Mutating a minibinder against a FAM124 domain-containing protein

Target, a FAM124 domain-containing protein from jawed vertebrates: MKWKRLGELSVEEAQDPFLVSIHIIADPGASQPLQEAIDKVLAWVHPDLPLFRVSERRTSRRRRKSPKGAQPALAVVLFLQEEYGEEQILQVHQVLQRPPWRHHHTERVHGRFLPYLPCSQDFFTLAPGTPLWAIRPVHYGKEIVRFTIYCRHDSYADSLRFYELILRRSPSQRKADFCIFPIFSNLDVDIQFSLKRLPCDQSPVPTDSSVLEFRVKDIGQLVPLLPNPCSPISEGRWQTEDHDGNKILLQVQRSSDICLSVCLSAGLLCQVDVTEL

Starting minibinder, 92 residues: MSEFERLVARLRELLEQLEATDDEEEQYNLLFEIFGALKAIVEYFEENMPGDPAFRKFMELAQALQSTIEESDNIDLIIEDIREIVEFLESQ

Computed backbone of the complex, before any changes:
């Protein structure tokens, strides 16, 4: 009975909603405004899924400016459903056009034959060295929060292997120029992690005020397989870099992390089977 | 021919036309028609088989196609995704 009930709640799909998250390190005094701006935008997709945390460095420092035309390495793309008579995408886009958000650039989208998609994609950012943000409609399936890493053309295959090791899964979609990993799924939203291969003449610039955080099951087995040095920071927390210099934090996953979203909705069920694994 | 079989046959016809052309404008027009055909199939499932596992798989494949169109400018990858959808539906 106990095992069957957990199976009915998709125990074989046991998931950690924070398997991938982003830590932004802001200048002194800036953390609360940035966190509030992020929370306001994420509320359109899933208000209780804190995928971002913003902290402060002790002192302001002058950051080196990225080369003009450089592609920031990390983007967050929100895929929103449109309801009849609702303009939710326009409303969120209007939020992104106002402070503290800043327009970064516009790209053309090859999906211009889709009658329901714009021919271009605006990207926004909160501060130098933080992720880009974009909004798109979803036509099929649930709303999506997608973390995208832009990779050098020649590092794409190595980066794919690197993230396969960390995530302990294969991409659900794998192409020569992009891939998508499933991270978390519930009735309302999918969280995805993707790699996008840049053209040969472009290089990504790491978002140096951001750290990609991953929860991993067997950090001791993982660390020796990774290509770059891994340094312990504290108990169960290790730092490294990917092939393009993005800062990576690895954190040991706990059993309570796996049940978090189920616990919030069904309190009693989280206590049943953790001890029998 | 059943309504489902008719919808799938239309999608197959559009795929074959897309595979046969190198003209970019025709490719874009066919992709527009293909998305309309996919929408008709979504509506069919919603009305007739909303709980069927085939509907879930179809939606997975359709979302994968959307991602390919948004992330890639390579028509061959788009065609591959559409072919996978058609072959899945034909097996149902």
């Amino acid at each position: 009975m106990k095992w069957k009930r957990l199976g009915e709640l998709s125990v074989e799909e046991a998931q950690d909603p924070f398997l991938v998250s982003i830590h932004i390190i802001a200048d002194p005094g800036a953390s609360q405004p940035l966190q509030e701006a992020i929370d306001k935008v994420l509320a359109w997709v899933h208000p209780d899924l804190p995928l971002f945390r913003v902290s402060e460095r002790r002192t302001s420092r002058r950051r080196r400016k990225s080369p003009k035309g450089a592609q920031p390495a990390l983007a967050v793309v929100l895929f929103l459903q449109e309801e009849y008579g609702e303009e939710q995408i326009l409303q969120v886009h209007q939020v992104l056009q106002r402070p503290p958000w800043r327009h970064h650039h516009t790209e053309r989208v090859h999906g211009r034959f889709l009658p329901y998609l714009p021919c271009s994609q605006d990207f926004f950012t909160l501060a130098p060295g933080t992720p880009l943000w974009a909004i798109r409609p979803v036509h099929y399936g649930k709303e999506i929060v997608r973390f995208t890493i832009y990779c050098r053309h020649d590092s794409y295959a190595d980066s794919l292997r690197f993230y396969e090791l960390i995530l302990r899964r294969s991409p659900s979609q794998r192409k020569a120029d992009f891939c998508i990993f499933p991270i978390f799924s519930n009735l309302d939203v999918d969280i995805q992690f993707s790699l996008k291969r840049l053209p040969c003449d472009q290089s990504p610039v790491p978002t140096d005020s951001s750290v990609l955080e991953f929860r991993v099951k067997d950090i001791g087995q993982l660390v020796p397989l990774l290509p770059n040095p891994c340094s312990p920071i504290s108990e169960g927390r290790w730092q490294t870099e990917d092939h393009d210099g993005n800062k990576i934090l690895l954190q040991v996953q706990r059993s309570s992390d796996i049940c978090l979203s189920v616990c919030l909705s069904a309190g009693l069920l989280c206590q049943v089977d953790v001890t029998e694994l | 021919m059943s309504e489902f079989e008719r919808l799938v046959a239309r999608l197959r016809e559009l795929l074959e036309q897309l595979e046969a052309t190198d003209d970019e404008e025709e490719q874009y027009n066919l992709l527009f028609e293909i998305f309309g055909a996919l929408k008709a199939i979504v509506e069919y499932f919603e009305e007739n088989m909303p709980g069927d596992p085939a509907f879930r798989k179809f939606m997975e494949l359709a979302q994968a196609l959307q991602s390919t169109i948004e992330e890639s400018d390579n028509i061959d990858l788009i065609i591959e995704d559409i072919r996978e959808i058609v072959e899945f539906l034909e097996s149902q």

The site had a largely nonpolar side and a basic side. Helix 2 of the binder lay against the target's Phe113, Pro115 and Tyr140. Helix 3 hydrogen-bonded to the target loop from Pro137 to Tyr140 and also reached Arg136, Arg146, Gln173, Phe178 and Lys196 on the target's strands, while helix 4 met the target's Lys175.

All structures and affinities here are predictions, with no measurement behind them. Each step was made on, and compared with, the best design up to that point, called the baseline.

1. L38I, in helix 2, left predicted affinity about the same, and the starting design remained the baseline. Leucine and isoleucine both rested against the target's Tyr140, so moving the branch point of the side chain preserved the nonpolar contact. The binder's Tyr28 also picked up a contact with the target's Gly111, to no evident benefit.

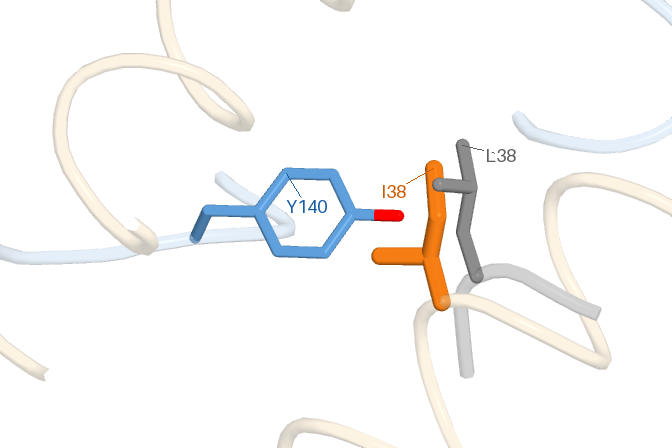
L38I beside the target's Tyr140, with the old side chain in gray, the new one in orange and target residues in blue. Here and below, any dashes link polar atoms that lie close in one sampled model; a bond that most other predictions lack is treated as absent in the text.

2. I69V, in helix 3, gave higher predicted affinity and was carried forward. Isoleucine had touched the target's Phe113 and Leu114, whereas valine, one carbon smaller, touched only Phe113. The smaller branched side chain may have fitted more comfortably, but the contacts alone did not explain the gain.

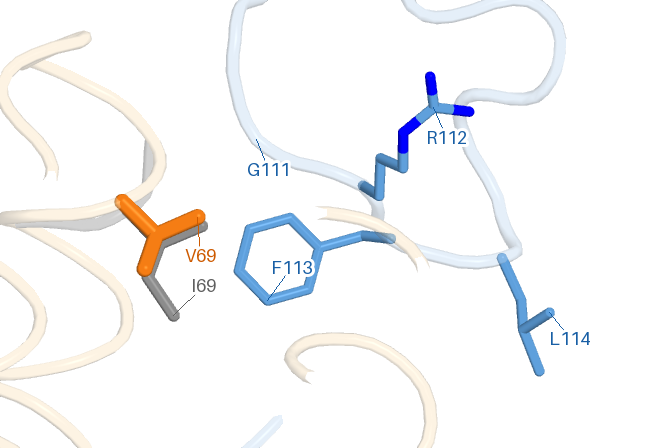
I69V with the target's Gly111, Arg112, Phe113 and Leu114.

3. M59L and A62G, made together in helix 3, raised predicted affinity, and both entered the baseline. Leu59 kept methionine's contact with the target's Tyr140, while Gly62, lacking alanine's methyl group, only grazed that residue. The binder's Gln63 gained packing against the target's Ile144 and a hydrogen bond to Gln192. Against this, the binder's Phe35 lost Tyr140, its Val69 lost Phe113, and its Glu46 came near the like-charged Glu83 of the target. Less bulk around Tyr140 may have let the helix settle differently, though neither mutation could be credited alone.

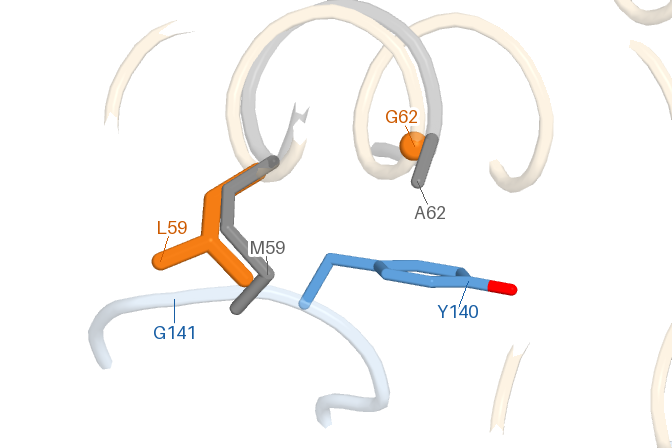
M59L and A62G with the target's Tyr140 and Gly141.

4. With Q66E, in helix 3, predicted affinity was much lower, and the mutation was dropped. Gln66 had hydrogen-bonded to the target backbone at Pro137 and His139 and packed against His139 and Tyr140. Of these partners, glutamate kept only His139, bonding to both its backbone and its side chain. The binder's Gln63 traded Gln192 for the Tyr140 backbone, and its Ser67 came off the target's Phe178. A glutamine amide can donate a hydrogen bond to a backbone carbonyl and a carboxylate cannot, which probably accounted for the lost Pro137 bond.

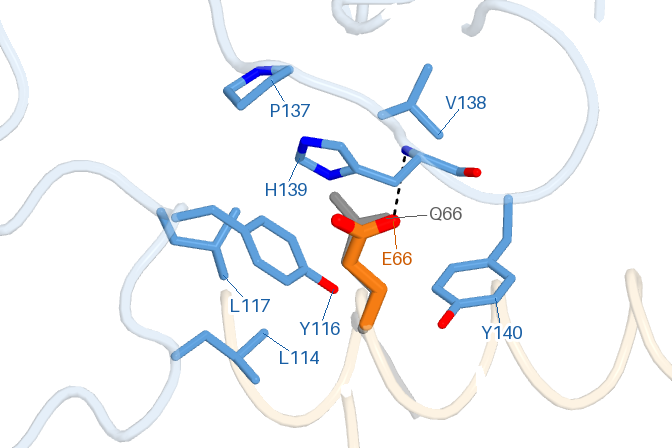
Q66E with the target loop from Pro137 to Tyr140.

5. S72T, in the loop after helix 3, lowered predicted affinity and was not kept. Serine had hydrogen-bonded to the target's Asp177, but threonine found no lasting partner, and the binder's Ser67 lost its contact with Phe178. Since both side chains carry a hydroxyl, the extra methyl group may have disturbed the local fit.

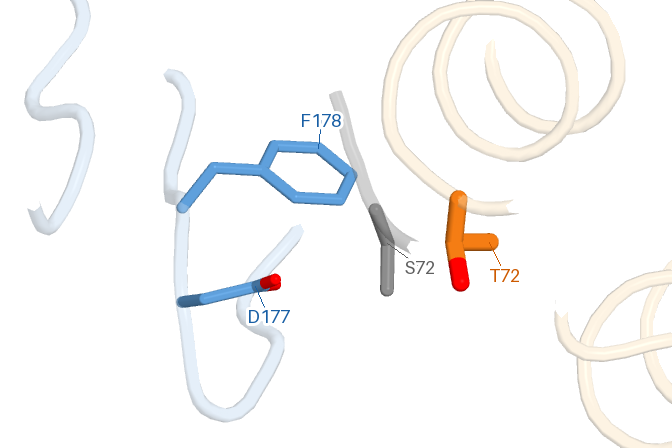
S72T with the target's Asp177 and Phe178.

6. Q66D also had lower predicted affinity than the baseline, so glutamine stayed. Aspartate hydrogen-bonded to the target's Tyr116 and His139 and packed against both, as well as Tyr140, but it made none of glutamine's bonds to the loop backbone. The salt bridge from the binder's Glu71 to the target's Arg136 disappeared too. The new contacts of this shorter, charged residue apparently did not make up for those losses.

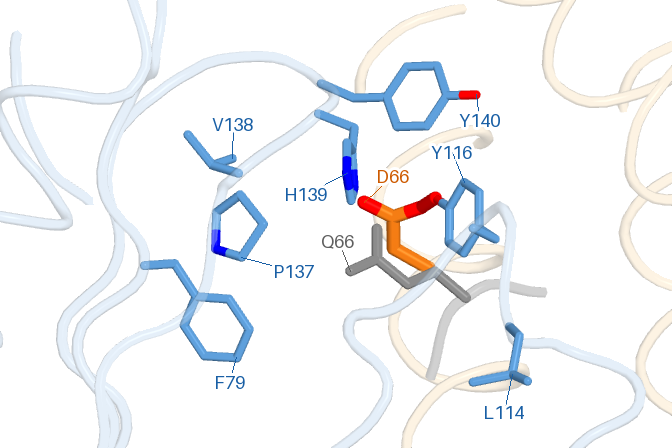
Q66D with the target's Tyr116, Pro137, His139 and Tyr140.

7. L77E, in helix 4, produced higher predicted affinity and became part of the baseline. Glutamate lay against the target's Lys175, as leucine had, and added a hydrogen bond to the backbone of Ala176. The binder's Glu80 formed a salt bridge with Lys175, and its Thr68 packed against the same lysine. The binder's Glu46 was no longer close to the target's Glu83, although its Ser72 lost the bond to Asp177. Glutamate probably suited this spot because its methylene groups preserved the packing while its acidic tip complemented a polar, positively charged neighborhood.

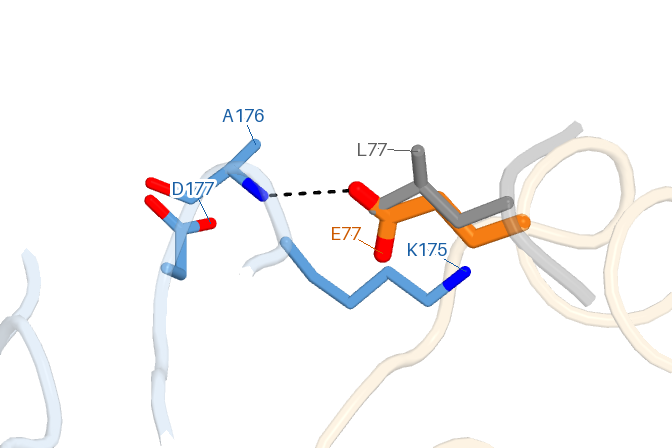
L77E with the target's Lys175, Ala176 and Asp177.

8. S67T, in helix 3, made no appreciable difference to predicted affinity, and serine was retained. Threonine preserved the hydrogen bond to the target's Arg146 and the contact with Phe178, and it additionally touched Gln173 and Ile180. Meanwhile the binder's Tyr28 lost the target's Arg112. The shared hydroxyl seemed to matter more than the added packing.

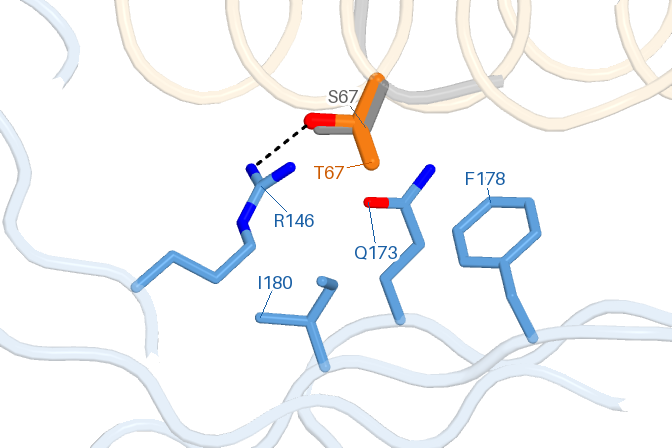
S67T with the target's Arg146, Gln173, Phe178 and Ile180.

9. After I78Y, in helix 4, predicted affinity was essentially unchanged, and the baseline stood. Isoleucine and tyrosine each packed against the target's Phe113. The aromatic ring and its hydroxyl found no further partner, consistent with a simple nonpolar contact being enough there.

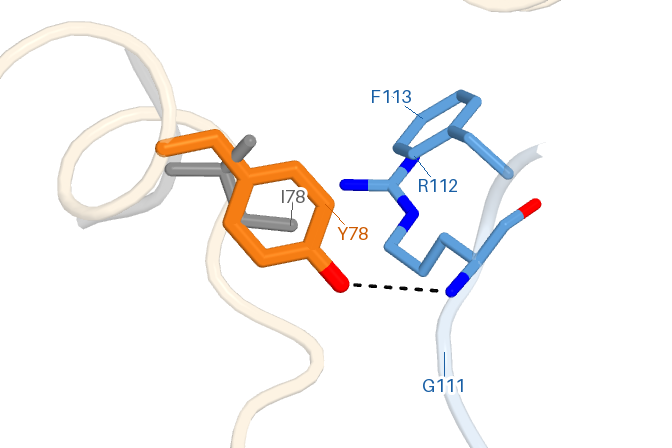
I78Y with the target's Gly111, Arg112 and Phe113.

10. T68W, in helix 3, sharply lowered predicted affinity and was discarded. Threonine had hydrogen-bonded to the target's Gln173 and touched Lys175, and tryptophan kept only the latter contact. The binder also lost Ser67's packing against Phe178, Glu77's bond to Ala176 and Glu80's salt bridge with Lys175, though its Leu38 gained a contact with Tyr140. The bulky indole probably crowded this part of the interface, besides replacing a useful hydroxyl.

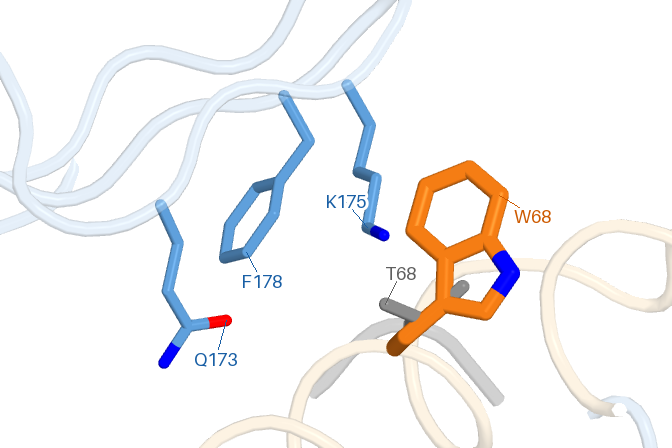
T68W with the target's Gln173, Lys175 and Phe178.

11. Y28E in helix 2 and E70K in helix 3 together gave much lower predicted affinity, and neither was kept. Glu28 still leaned on the target's Arg112, as tyrosine had. Lys70, however, put a positive charge beside the target's Arg136, where Glu70 had made a salt bridge. The binder's Glu71 lost its own bridge to Arg136 while gaining a backbone hydrogen bond to Lys196, and its Phe35 lost Pro115. The charge reversal was the likelier cause, but the two mutations were not tested separately.

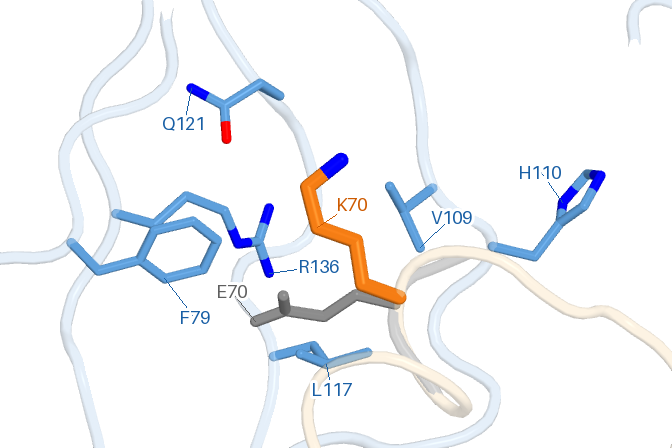
E70K with the target's Arg136 and neighbors including His110 and Leu117.

12. L31M and F35L, both in helix 2, left predicted affinity level with the baseline and were not adopted. Met31 took over leucine's contact with the target's Phe113. Leu35 kept phenylalanine's contact with Pro115 and also reached Tyr116, and the binder's Gln27 came against Phe113. This patch appeared to accept more than one set of nonpolar side chains.

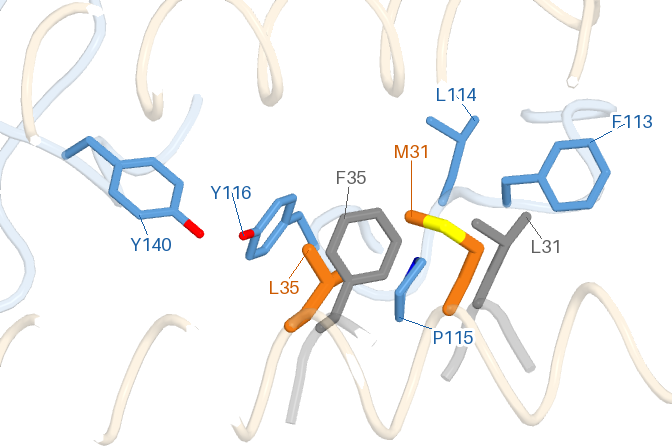
L31M and F35L with the target's Phe113, Pro115 and Tyr116.

13. D73G, in the loop before helix 4, was neutral for predicted affinity, so aspartate remained. Neither residue had a consistent contact with the target. The binder's Glu71 gained a salt bridge with Arg146 and its Ser72 touched Phe178, while its Ile78 lost Phe113, with no clear net effect.

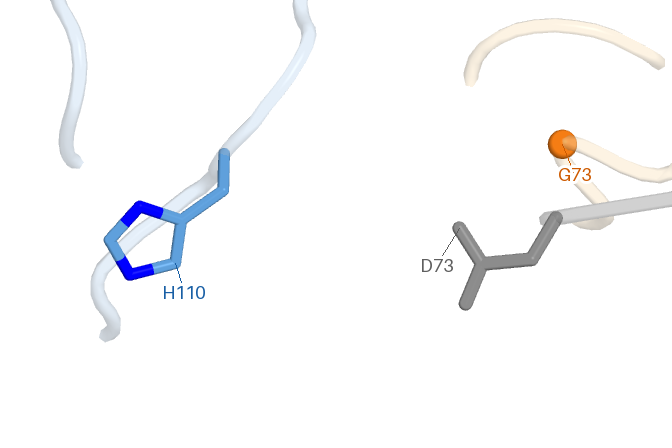
D73G with the target's His110.

14. G62A combined with Q66E, in helix 3, yielded about the same predicted affinity, and the baseline was kept. Alanine restored the packing against the target's Tyr140 that glycine lacked. Glu66 again lost the Pro137 backbone bond, but it bonded to His139 and packed against Leu117, His139 and Tyr140. The binder's Gln63 also engaged Tyr140 and its Tyr28 reached Pro115, while its Phe35, Leu59 and Ser67 lost contacts with Pro115, Gly141 and Phe178, respectively. The contrast with step 4 suggested that the cost of Glu66 depended on its surroundings. Closer packing around Tyr140 may have compensated, although the baseline had also acquired L77E since then.

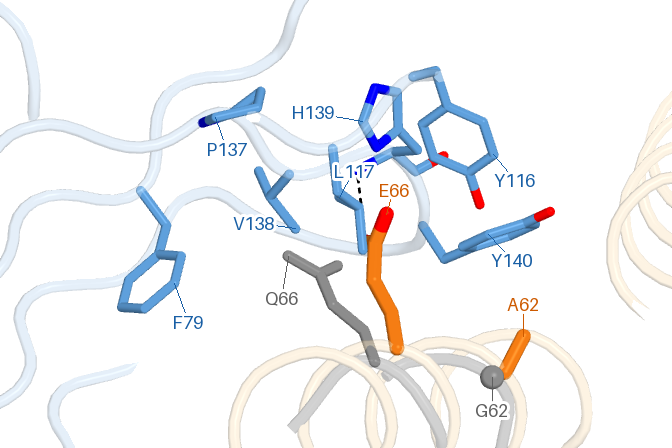
G62A and Q66E with the target's Leu117, Pro137, His139 and Tyr140.

15. With S67V in helix 3 and D81Y in helix 4, predicted affinity fell far below the baseline, and both were rejected. Valine packed against the target's Gln173, Phe178 and Ile180 but had no hydroxyl to keep serine's bond to Arg146. Tyr81 gave up aspartate's salt bridge with Lys175 and only brushed that residue and Gln173. The binder shifted on the target, its Ala64 and Thr68 losing their bonds to Gln173 and its Tyr28 leaving Arg112. New links from its Thr68 and Glu77 to Lys175, and from its Leu38 to Tyr140, did not compensate. Removing two polar anchors plausibly caused the drop, but the share of each was unknown.

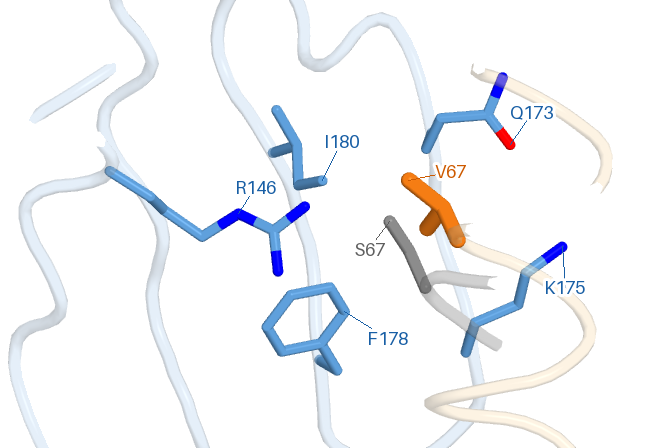
S67V with the target's Arg146, Gln173, Phe178 and Ile180.

The best design overall was the baseline from step 7, carrying M59L, A62G, I69V and L77E. Its predicted affinity was much higher than that of the starting design, and its interface was modelled with confidence.

Final sequence: MSEFERLVARLRELLEQLEATDDEEEQYNLLFEIFGALKAIVEYFEENMPGDPAFRKFLELGQALQSTVEESDNIDEIIEDIREIVEFLESQ

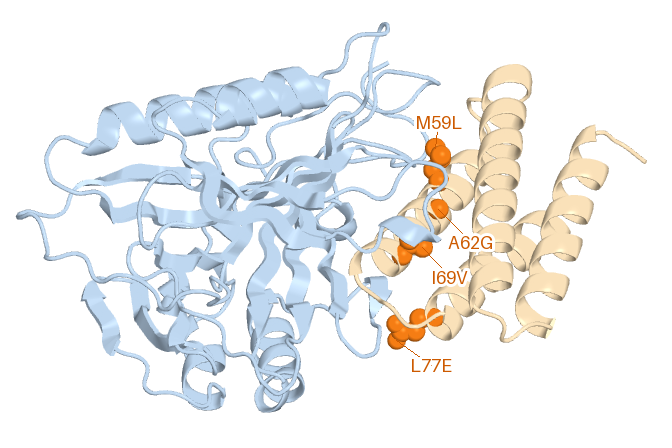
The whole final complex, with the target in pale blue, the binder in pale orange and the side chains that differ from the start as orange spheres.

The predictions favored a binder whose helix 3 supplied closely fitting polar groups: Gln63 for the target's Gln192, Gln66 for the backbone of Pro137 and His139, and small hydroxyl residues at 67 and 68 for Arg146 and Gln173. They favored acids opposite the target's basic residues, with the binder's Glu70 and Glu71 at Arg136, Glu71 also at Lys196, and Glu77, Glu80 and Asp81 around Lys175. Nonpolar side chains at binder positions 31, 32, 35, 69 and 78 covered the target from Phe113 to Pro115, and those at 42 and 59 met Tyr140. Several nonpolar swaps were tolerated, while the gains there came from the compact Val69 and from Leu59 paired with Gly62. The predictions argued against a bulky residue at 68, threonine at 72 and an acid introduced alone at 66. On the evidence of paired mutations, they also disfavored a positive charge at 70 and the joint loss of the hydroxyl at 67 and the acid at 81.